# Mutating a minibinder against a bacterial nucleotidyltransferase domain

One helical leucine stands out at this site, with side chains from both ends of a binder loop gathered around it. It belongs to the target, a bacterial polymerase beta nucleotidyltransferase domain-containing protein, and our starting point is a 73-residue minibinder. All structures and binding changes here are computed, and none is measured in the lab.

Target sequence: MNSDLSHETLIHRLQTFFVHNHEGIVCAYLYGSVARGEAHRDSDIDIAVLYVEEPPPTLDGLGLDLGSALEQYVGQPVDVAVLNRAPVDLVHRVLRDGQLLCDHNPSARIRFEVQARNAYFDLLPYLRQYRRVTRSSKP

Starting binder: SIRAARRAFRKVLRKLRRFGADVPPSDFLELGRRVLRSFGVKPPEKVDFDLRSLEGVEEYFDFVLELIRRKLQ

In silico complex, binder last:
Amino acid sequence: MNSDLSHETLIHRLQTFFVHNHEGIVCAYLYGSVARGEAHRDSDIDIAVLYVEEPPPTLDGLGLDLGSALEQYVGQPVDVAVLNRAPVDLVHRVLRDGQLLCDHNPSARIRFEVQARNAYFDLLPYLRQYRRVTRSSKP
Amino acid sequence: SIRAARRAFRKVLRKLRRFGADVPPSDFLELGRRVLRSFGVKPPEKVDFDLRSLEGVEEYFDFVLELIRRKLQ
């Protein structure tokens, strides 16, 4: 089994895709189990993308068409997360675990990452309260 | 194929769970109708699902897949 070569080949193919398909894109990340090296045979390739302008709240604006194009290009299932509309905890996971695939606007990307980090820290006290309540309800 | 349709519906549900998006009910209805037509199934004129809720959208997609399954038998 040649999983290390397959992983590097996949990343290179994904990077190549975003060289040619970058209209309106600030940056993109590979994240999830594939990025962590924990992928299983049925794992989707998880891609996060940040747009210059927030897309409309439609199925296509949530990345359905981009996901389909990526699947056709790499020959494996792909799921796209549009970071402009993603909840704070999902964005945090992307930034924690993600591998940057492209960066077409470094200033916009850095601004987004700072804002996302600050939003996550504002959420932390509530996450700790939720965990504490969940454990305390178990006698 | 029916597997491709099921996979597409699962992706839509995942996006709704992750984003909590205000996707118009008409997007889900039209997606279901397009899938039915691609299998030669005439879409029902009315559906009785709450397409403003995740549960309702999931039930609608299950209904669509069942109609396709019956056609393919």

That leucine is the target's L59, touched by the binder's V12, V23, D27 and F28. Nearby, the binder's first helix presents K11, R14, K15 and R18 to the target's acidic D44, E71 and D79. Each step mutates the incumbent, the best design so far, and is judged against it. Mutated positions are always the binder's, and their contact partners the target's.

## Step 1: K11->R

Applied to this binder, K11->R is predicted to improve binding. In helix 1, the lysine forms a salt bridge with E71 and a hydrogen bond to the V78 backbone. Arginine keeps both, adds a bridge to D44 and rests against D79, although the binder's R18 loses its D79 bridge. The broader guanidinium probably spans these acids more easily. R11 is carried forward.

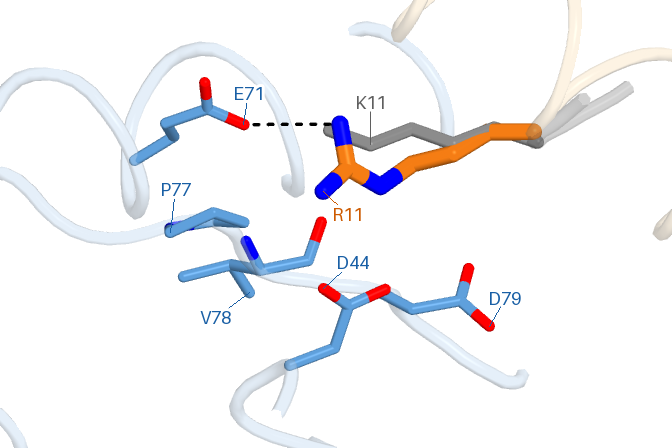
K11->R near the target's D44, E71, V78 and D79, with the old side chain gray, the new one orange and target residues blue. In every panel, a dashed line is a polar contact in that particular model; the text counts only contacts that most of the models share.

## Step 2: R11->T + P24->A

R11->T + P24->A probably makes a much worse binder, by prediction. No reliable complex emerges, so there are no new contacts to read. Threonine lacks the charge and reach that R11 uses at D44 and E71, while alanine replaces a loop proline lying against T58. Either could be responsible, and both are dropped.

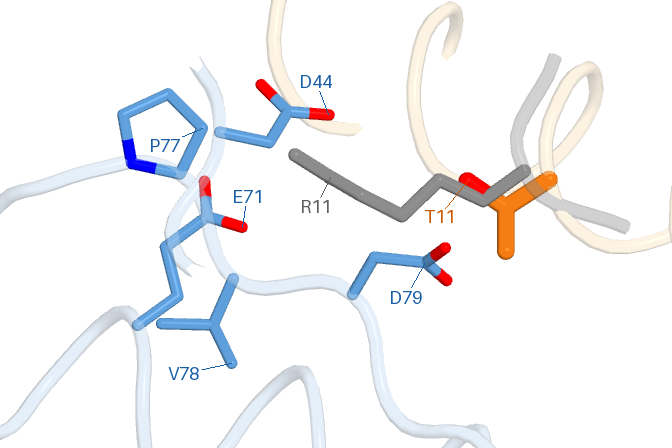
R11->T beside the target's D44, E71, V78 and D79.

## Step 3: V23->A

The computed binding outlook for V23->A is strongly negative. This loop valine touches T58 and L59, and with alanine the binder has no dependable placement on the target. Losing just two methyl groups does this, which suggests that hydrophobic bulk here helps seat the loop. Valine stays.

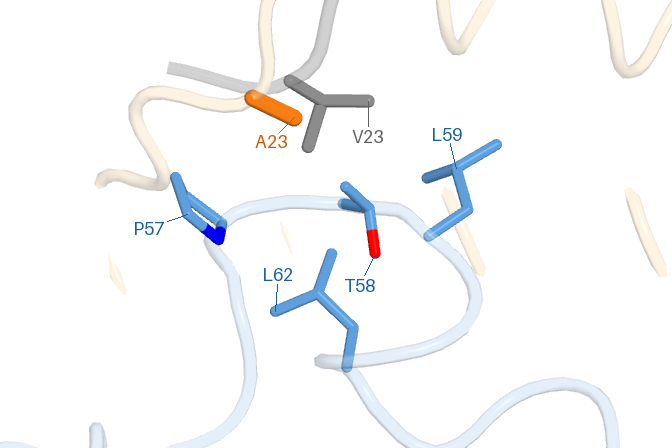
V23->A among the target's P57, T58, L59 and L62.

## Step 4: V12->A + F19->Y

The predicted effect of V12->A + F19->Y on binding is favorable. In helix 1, alanine keeps the valine's contact with L59 but gives up L64. Tyrosine retains the phenylalanine's contacts with L62, R85 and A86, leaves P87 and L90, and gains a hydrogen bond to the V82 backbone. The D79 salt bridge also passes from the binder's K15 to R18. The new hydrogen bond is an attractive explanation, but the mutations cannot be separated. Both are kept.

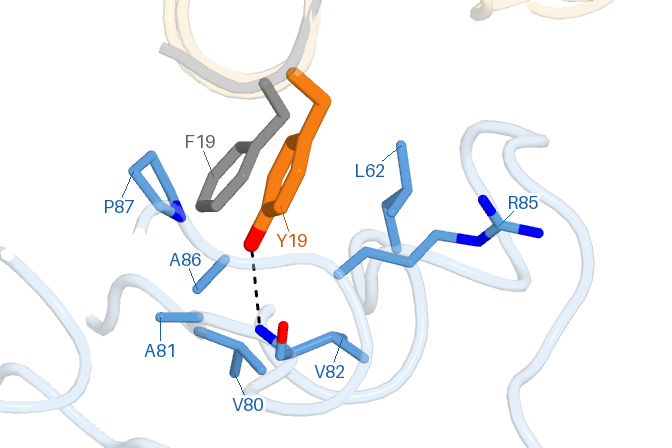
F19->Y with the target's L62, V82, R85, A86 and P87.

## Step 5: Y19->D + F28->Y

Y19->D + F28->Y yields a binder expected to grip the target far less firmly, and its position becomes uncertain. Aspartate removes the ring lying across L62, R85 and A86, and tyrosine adds a hydroxyl to the helix 2 side chain touching L59. Both bring polarity to largely greasy contacts, so either might be costly. The incumbent stands.

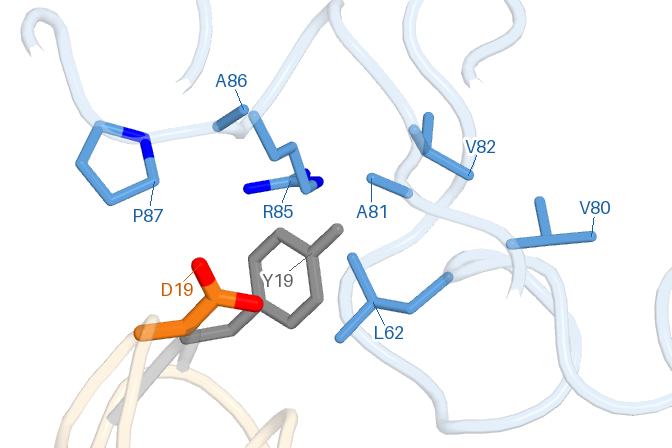
Y19->D facing the target's L62, V82, R85 and A86.

## Step 6: K15->I

With K15->I, predicted binding is up sharply against the incumbent. The helix 1 lysine touches L59 and L62 and hydrogen-bonds to the backbones of L62 and V80. Isoleucine gives up those bonds but contacts L59, L62 and L64 together. The binder's R11 also settles against G67 and S68, hydrogen-bonding to the serine, while P24 slips from T58. Presumably burying a hydrocarbon among leucines is much cheaper than burying a charge. I15 joins the incumbent.

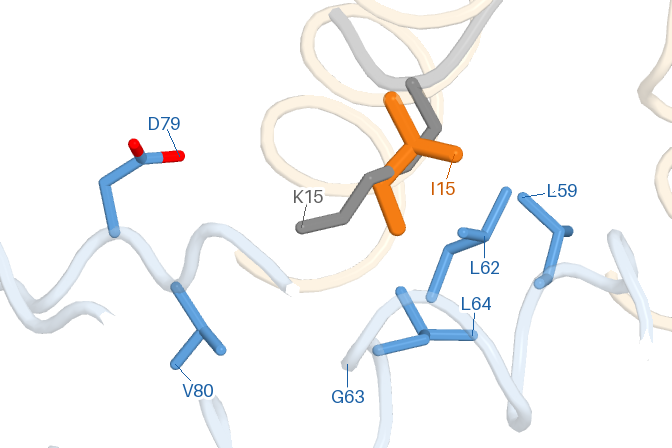
K15->I amid the target's L59, L62, L64 and V80.

## Step 7: P24->L

In this background, P24->L is predicted to be detrimental to binding. The proline only grazes P57 and T58, and leucine merely brushes P57, so the contacts explain little. Proline may instead help by stiffening the loop, and it is retained.

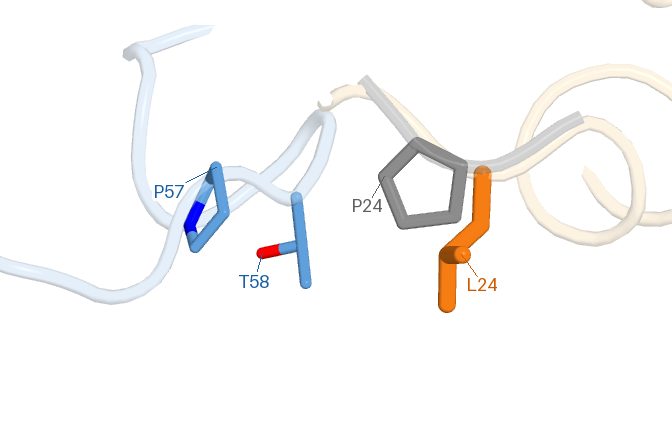
P24->L next to the target's P57 and T58.

## Step 8: R34->L

R34->L is probably a neutral change for modelled binding. The helix 2 arginine forms a salt bridge with D65, whereas leucine finds no lasting partner. The bridge seems to be worth little, as is common for ion pairs open to solvent. The incumbent keeps R34.

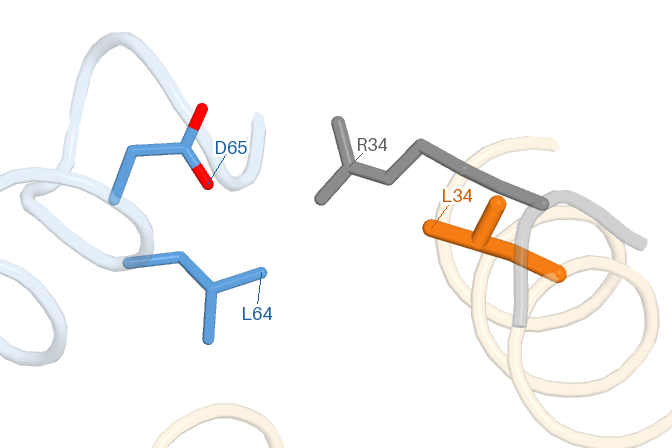
R34->L near the target's L64 and D65.

## Step 9: R11->K

For the reversion R11->K, the predicted outlook is likely neutral. Lysine loses S68 and picks up L64, while preserving the G67 contact, the E71 bridge and the V78 backbone bond. Arginine's earlier advantage may depend on context, since by now it no longer bridges to D44. With nothing gained, R11 remains.

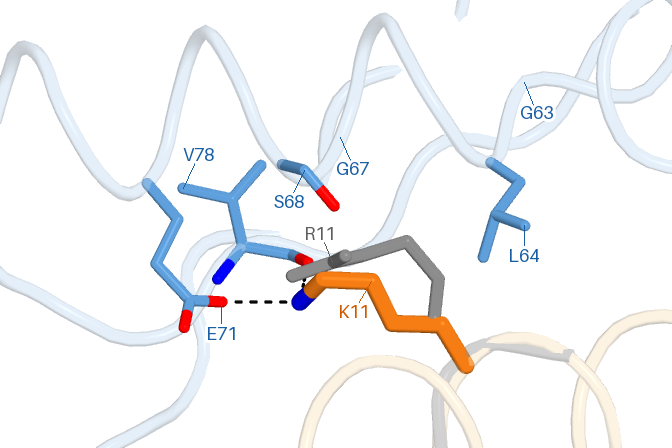
R11->K with the target's L64, G67, S68, E71 and V78.

## Step 10: A8->I + V23->I

The computed effect of A8->I + V23->I on binding is favorable. In helix 1, A8 hardly reaches L64, but isoleucine sits against it. In the loop, I23 keeps the valine's L59 contact and adds L62, and neighboring P24 returns to T58. Both mutations plausibly cover more of the leucine patch, though their shares are unknown. Both go forward.

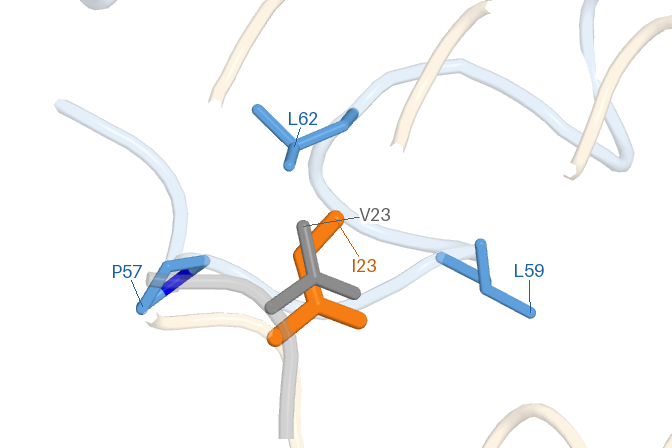
V23->I beside the target's P57, L59 and L62.

## Step 11: R11->H + R18->V

R11->H + R18->V gives a binder predicted to hold the target less firmly. Histidine still touches L64 but abandons E71, S68 and V78 for D79 and a bond to the V80 backbone. Further along helix 1, R18 bridges to D79, bonds to the V80 backbone and touches L90, whereas valine meets only P87. The binder's R14 also trades its D44 bridge for a hydrogen bond to the target's Y31. Shedding positive charge over an acidic surface is a likely cause, and neither mutation is kept.

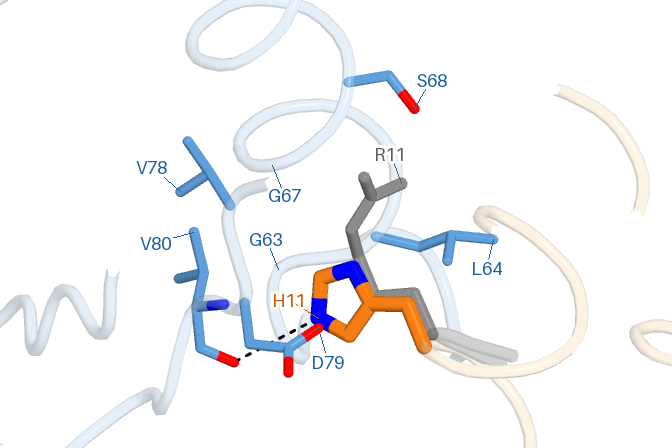
R11->H among the target's L64, S68, V78, D79 and V80.

## Step 12: R10->F + R14->N

With R10->F + R14->N, predicted binding is about flat. In helix 1, R10 bridges to D44, and R14 to both D44 and D79. Phenylalanine just skims D44, and asparagine scarcely meets D79. Evidently the charges along this face are not equally valuable, and these look dispensable. The incumbent is unchanged.

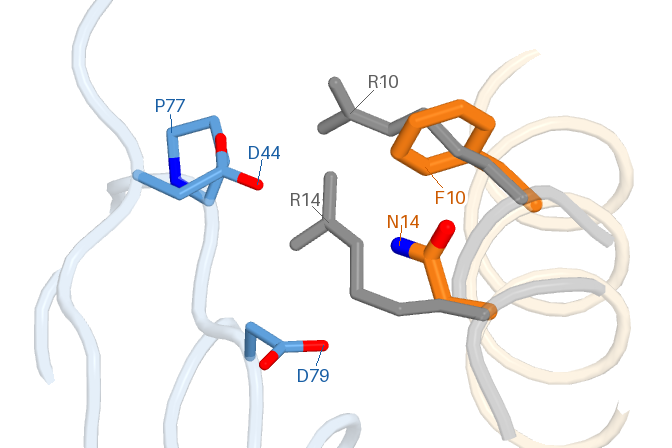
R10->F + R14->N opposite the target's D44, P77 and D79.

## Step 13: Y19->E

Applied to the incumbent, Y19->E is predicted to weaken binding. Glutamate still touches L62 and R85 and gains a salt bridge with the latter, but it loses A86 and the V82 backbone bond. The binder's D27 also leaves T58. The ion pair apparently cannot repay the loss of the ring and hydroxyl, so tyrosine stays.

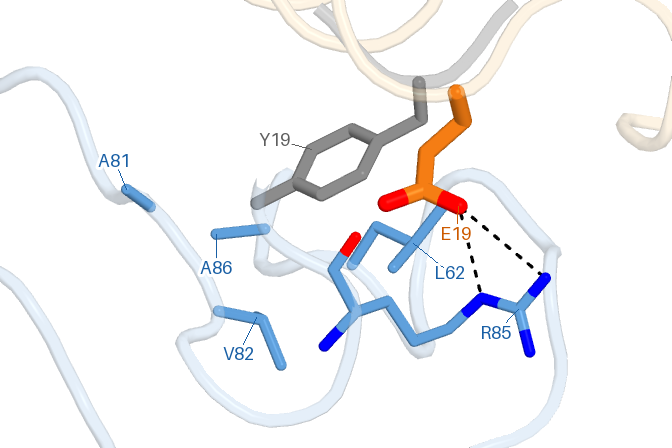
Y19->E with the target's L62, V82, R85 and A86.

## Step 14: A12->R

A12->R is probably a far worse binder, as modelled. Alanine touches L59, and arginine extends to L64 as well, but its neighbors pay. The binder's I8 loses L64, and R11 loses G67 and its bond to the L64 backbone. A long, charged side chain seems to crowd a spot that accommodates alanine or valine. A12 is retained.

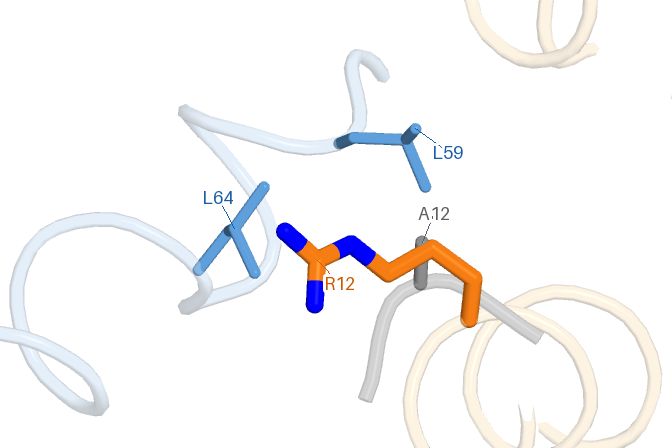
A12->R against the target's L59 and L64.

## Step 15: R14->K

The expected binding outlook for R14->K is neutral. Lysine keeps the D44 bridge and lets go of D79, while the binder's R18 gains a contact with A81. This fits the tolerance seen with asparagine, and R14 stays in place.

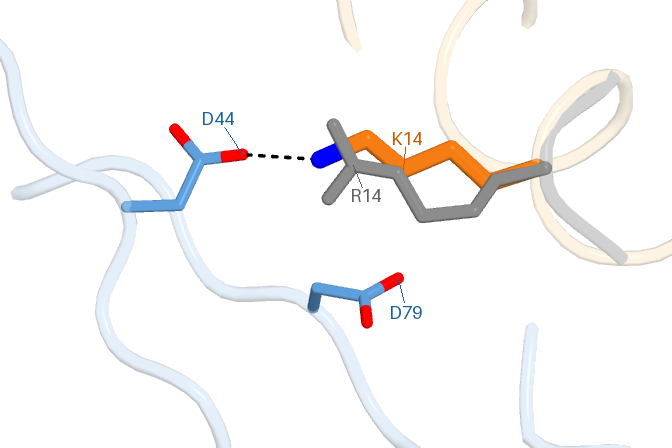
R14->K near the target's D44 and D79.

## Step 16: R11->K + Y19->L

The predicted effect of R11->K + Y19->L on binding is strongly detrimental. Lysine holds E71 and V78 but loses S68 and the L64 backbone bond. Leucine touches L62 and R85 but misses A86 and cannot bond to V82. Since R11->K alone was neutral in an earlier incumbent, suspicion falls on the leucine, although the contacts do not explain why this pair fares worse than Y19->E. Both are discarded.

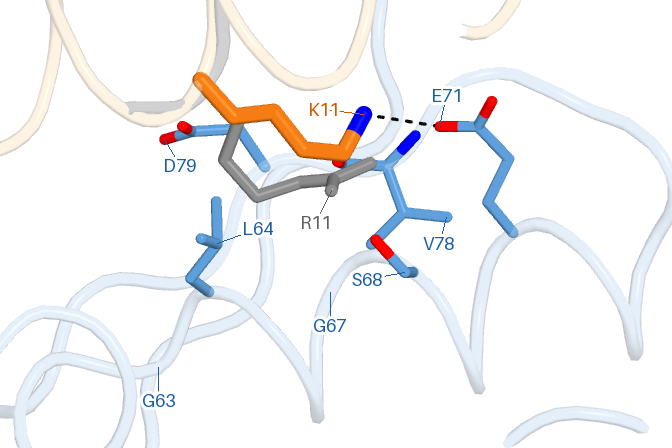
R11->K alongside the target's L64, G67, S68, E71 and V78.

## The resulting design

The overall best comes from step 10 and carries A8->I + K11->R + V12->A + K15->I + F19->Y + V23->I. It is predicted to bind far better than the start, with a confidently modelled interface.

Final binder: SIRAARRIFRRALRILRRYGADIPPSDFLELGRRVLRSFGVKPPEKVDFDLRSLEGVEEYFDFVLELIRRKLQ

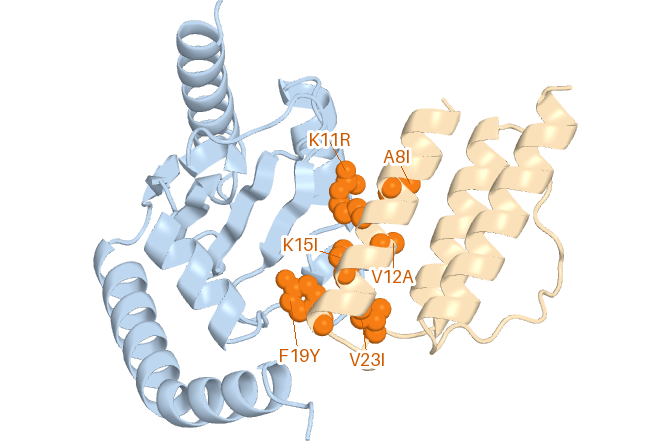
The whole final complex, with the target pale blue, the binder pale orange and the side chains that differ from the start as orange spheres.

## What this target wants

The predictions favor, above all, hydrophobic cover for the target's L59, L62 and L64. On the binder, that means isoleucine at 15, at least valine's bulk at 23, and a small residue at 12. Isoleucines at 8 and 23 help as a pair, F28 and L31 complete the cover, and proline is preferred to leucine at 24.

Binder position 19 favors an aromatic ring across the target's L62, R85 and A86, with tyrosine also bonding to the V82 backbone. Position 11 favors arginine or lysine reaching the target's E71 and V78 backbone. R18 at the target's D79 is worth preserving, though it was never mutated alone, while the binder's salt bridges from 10, 14 and 34 appear optional.

The predictions argue against charge at binder positions 12 and 15, against shrinking 23, and against giving up the ring at 19, even for a new salt bridge.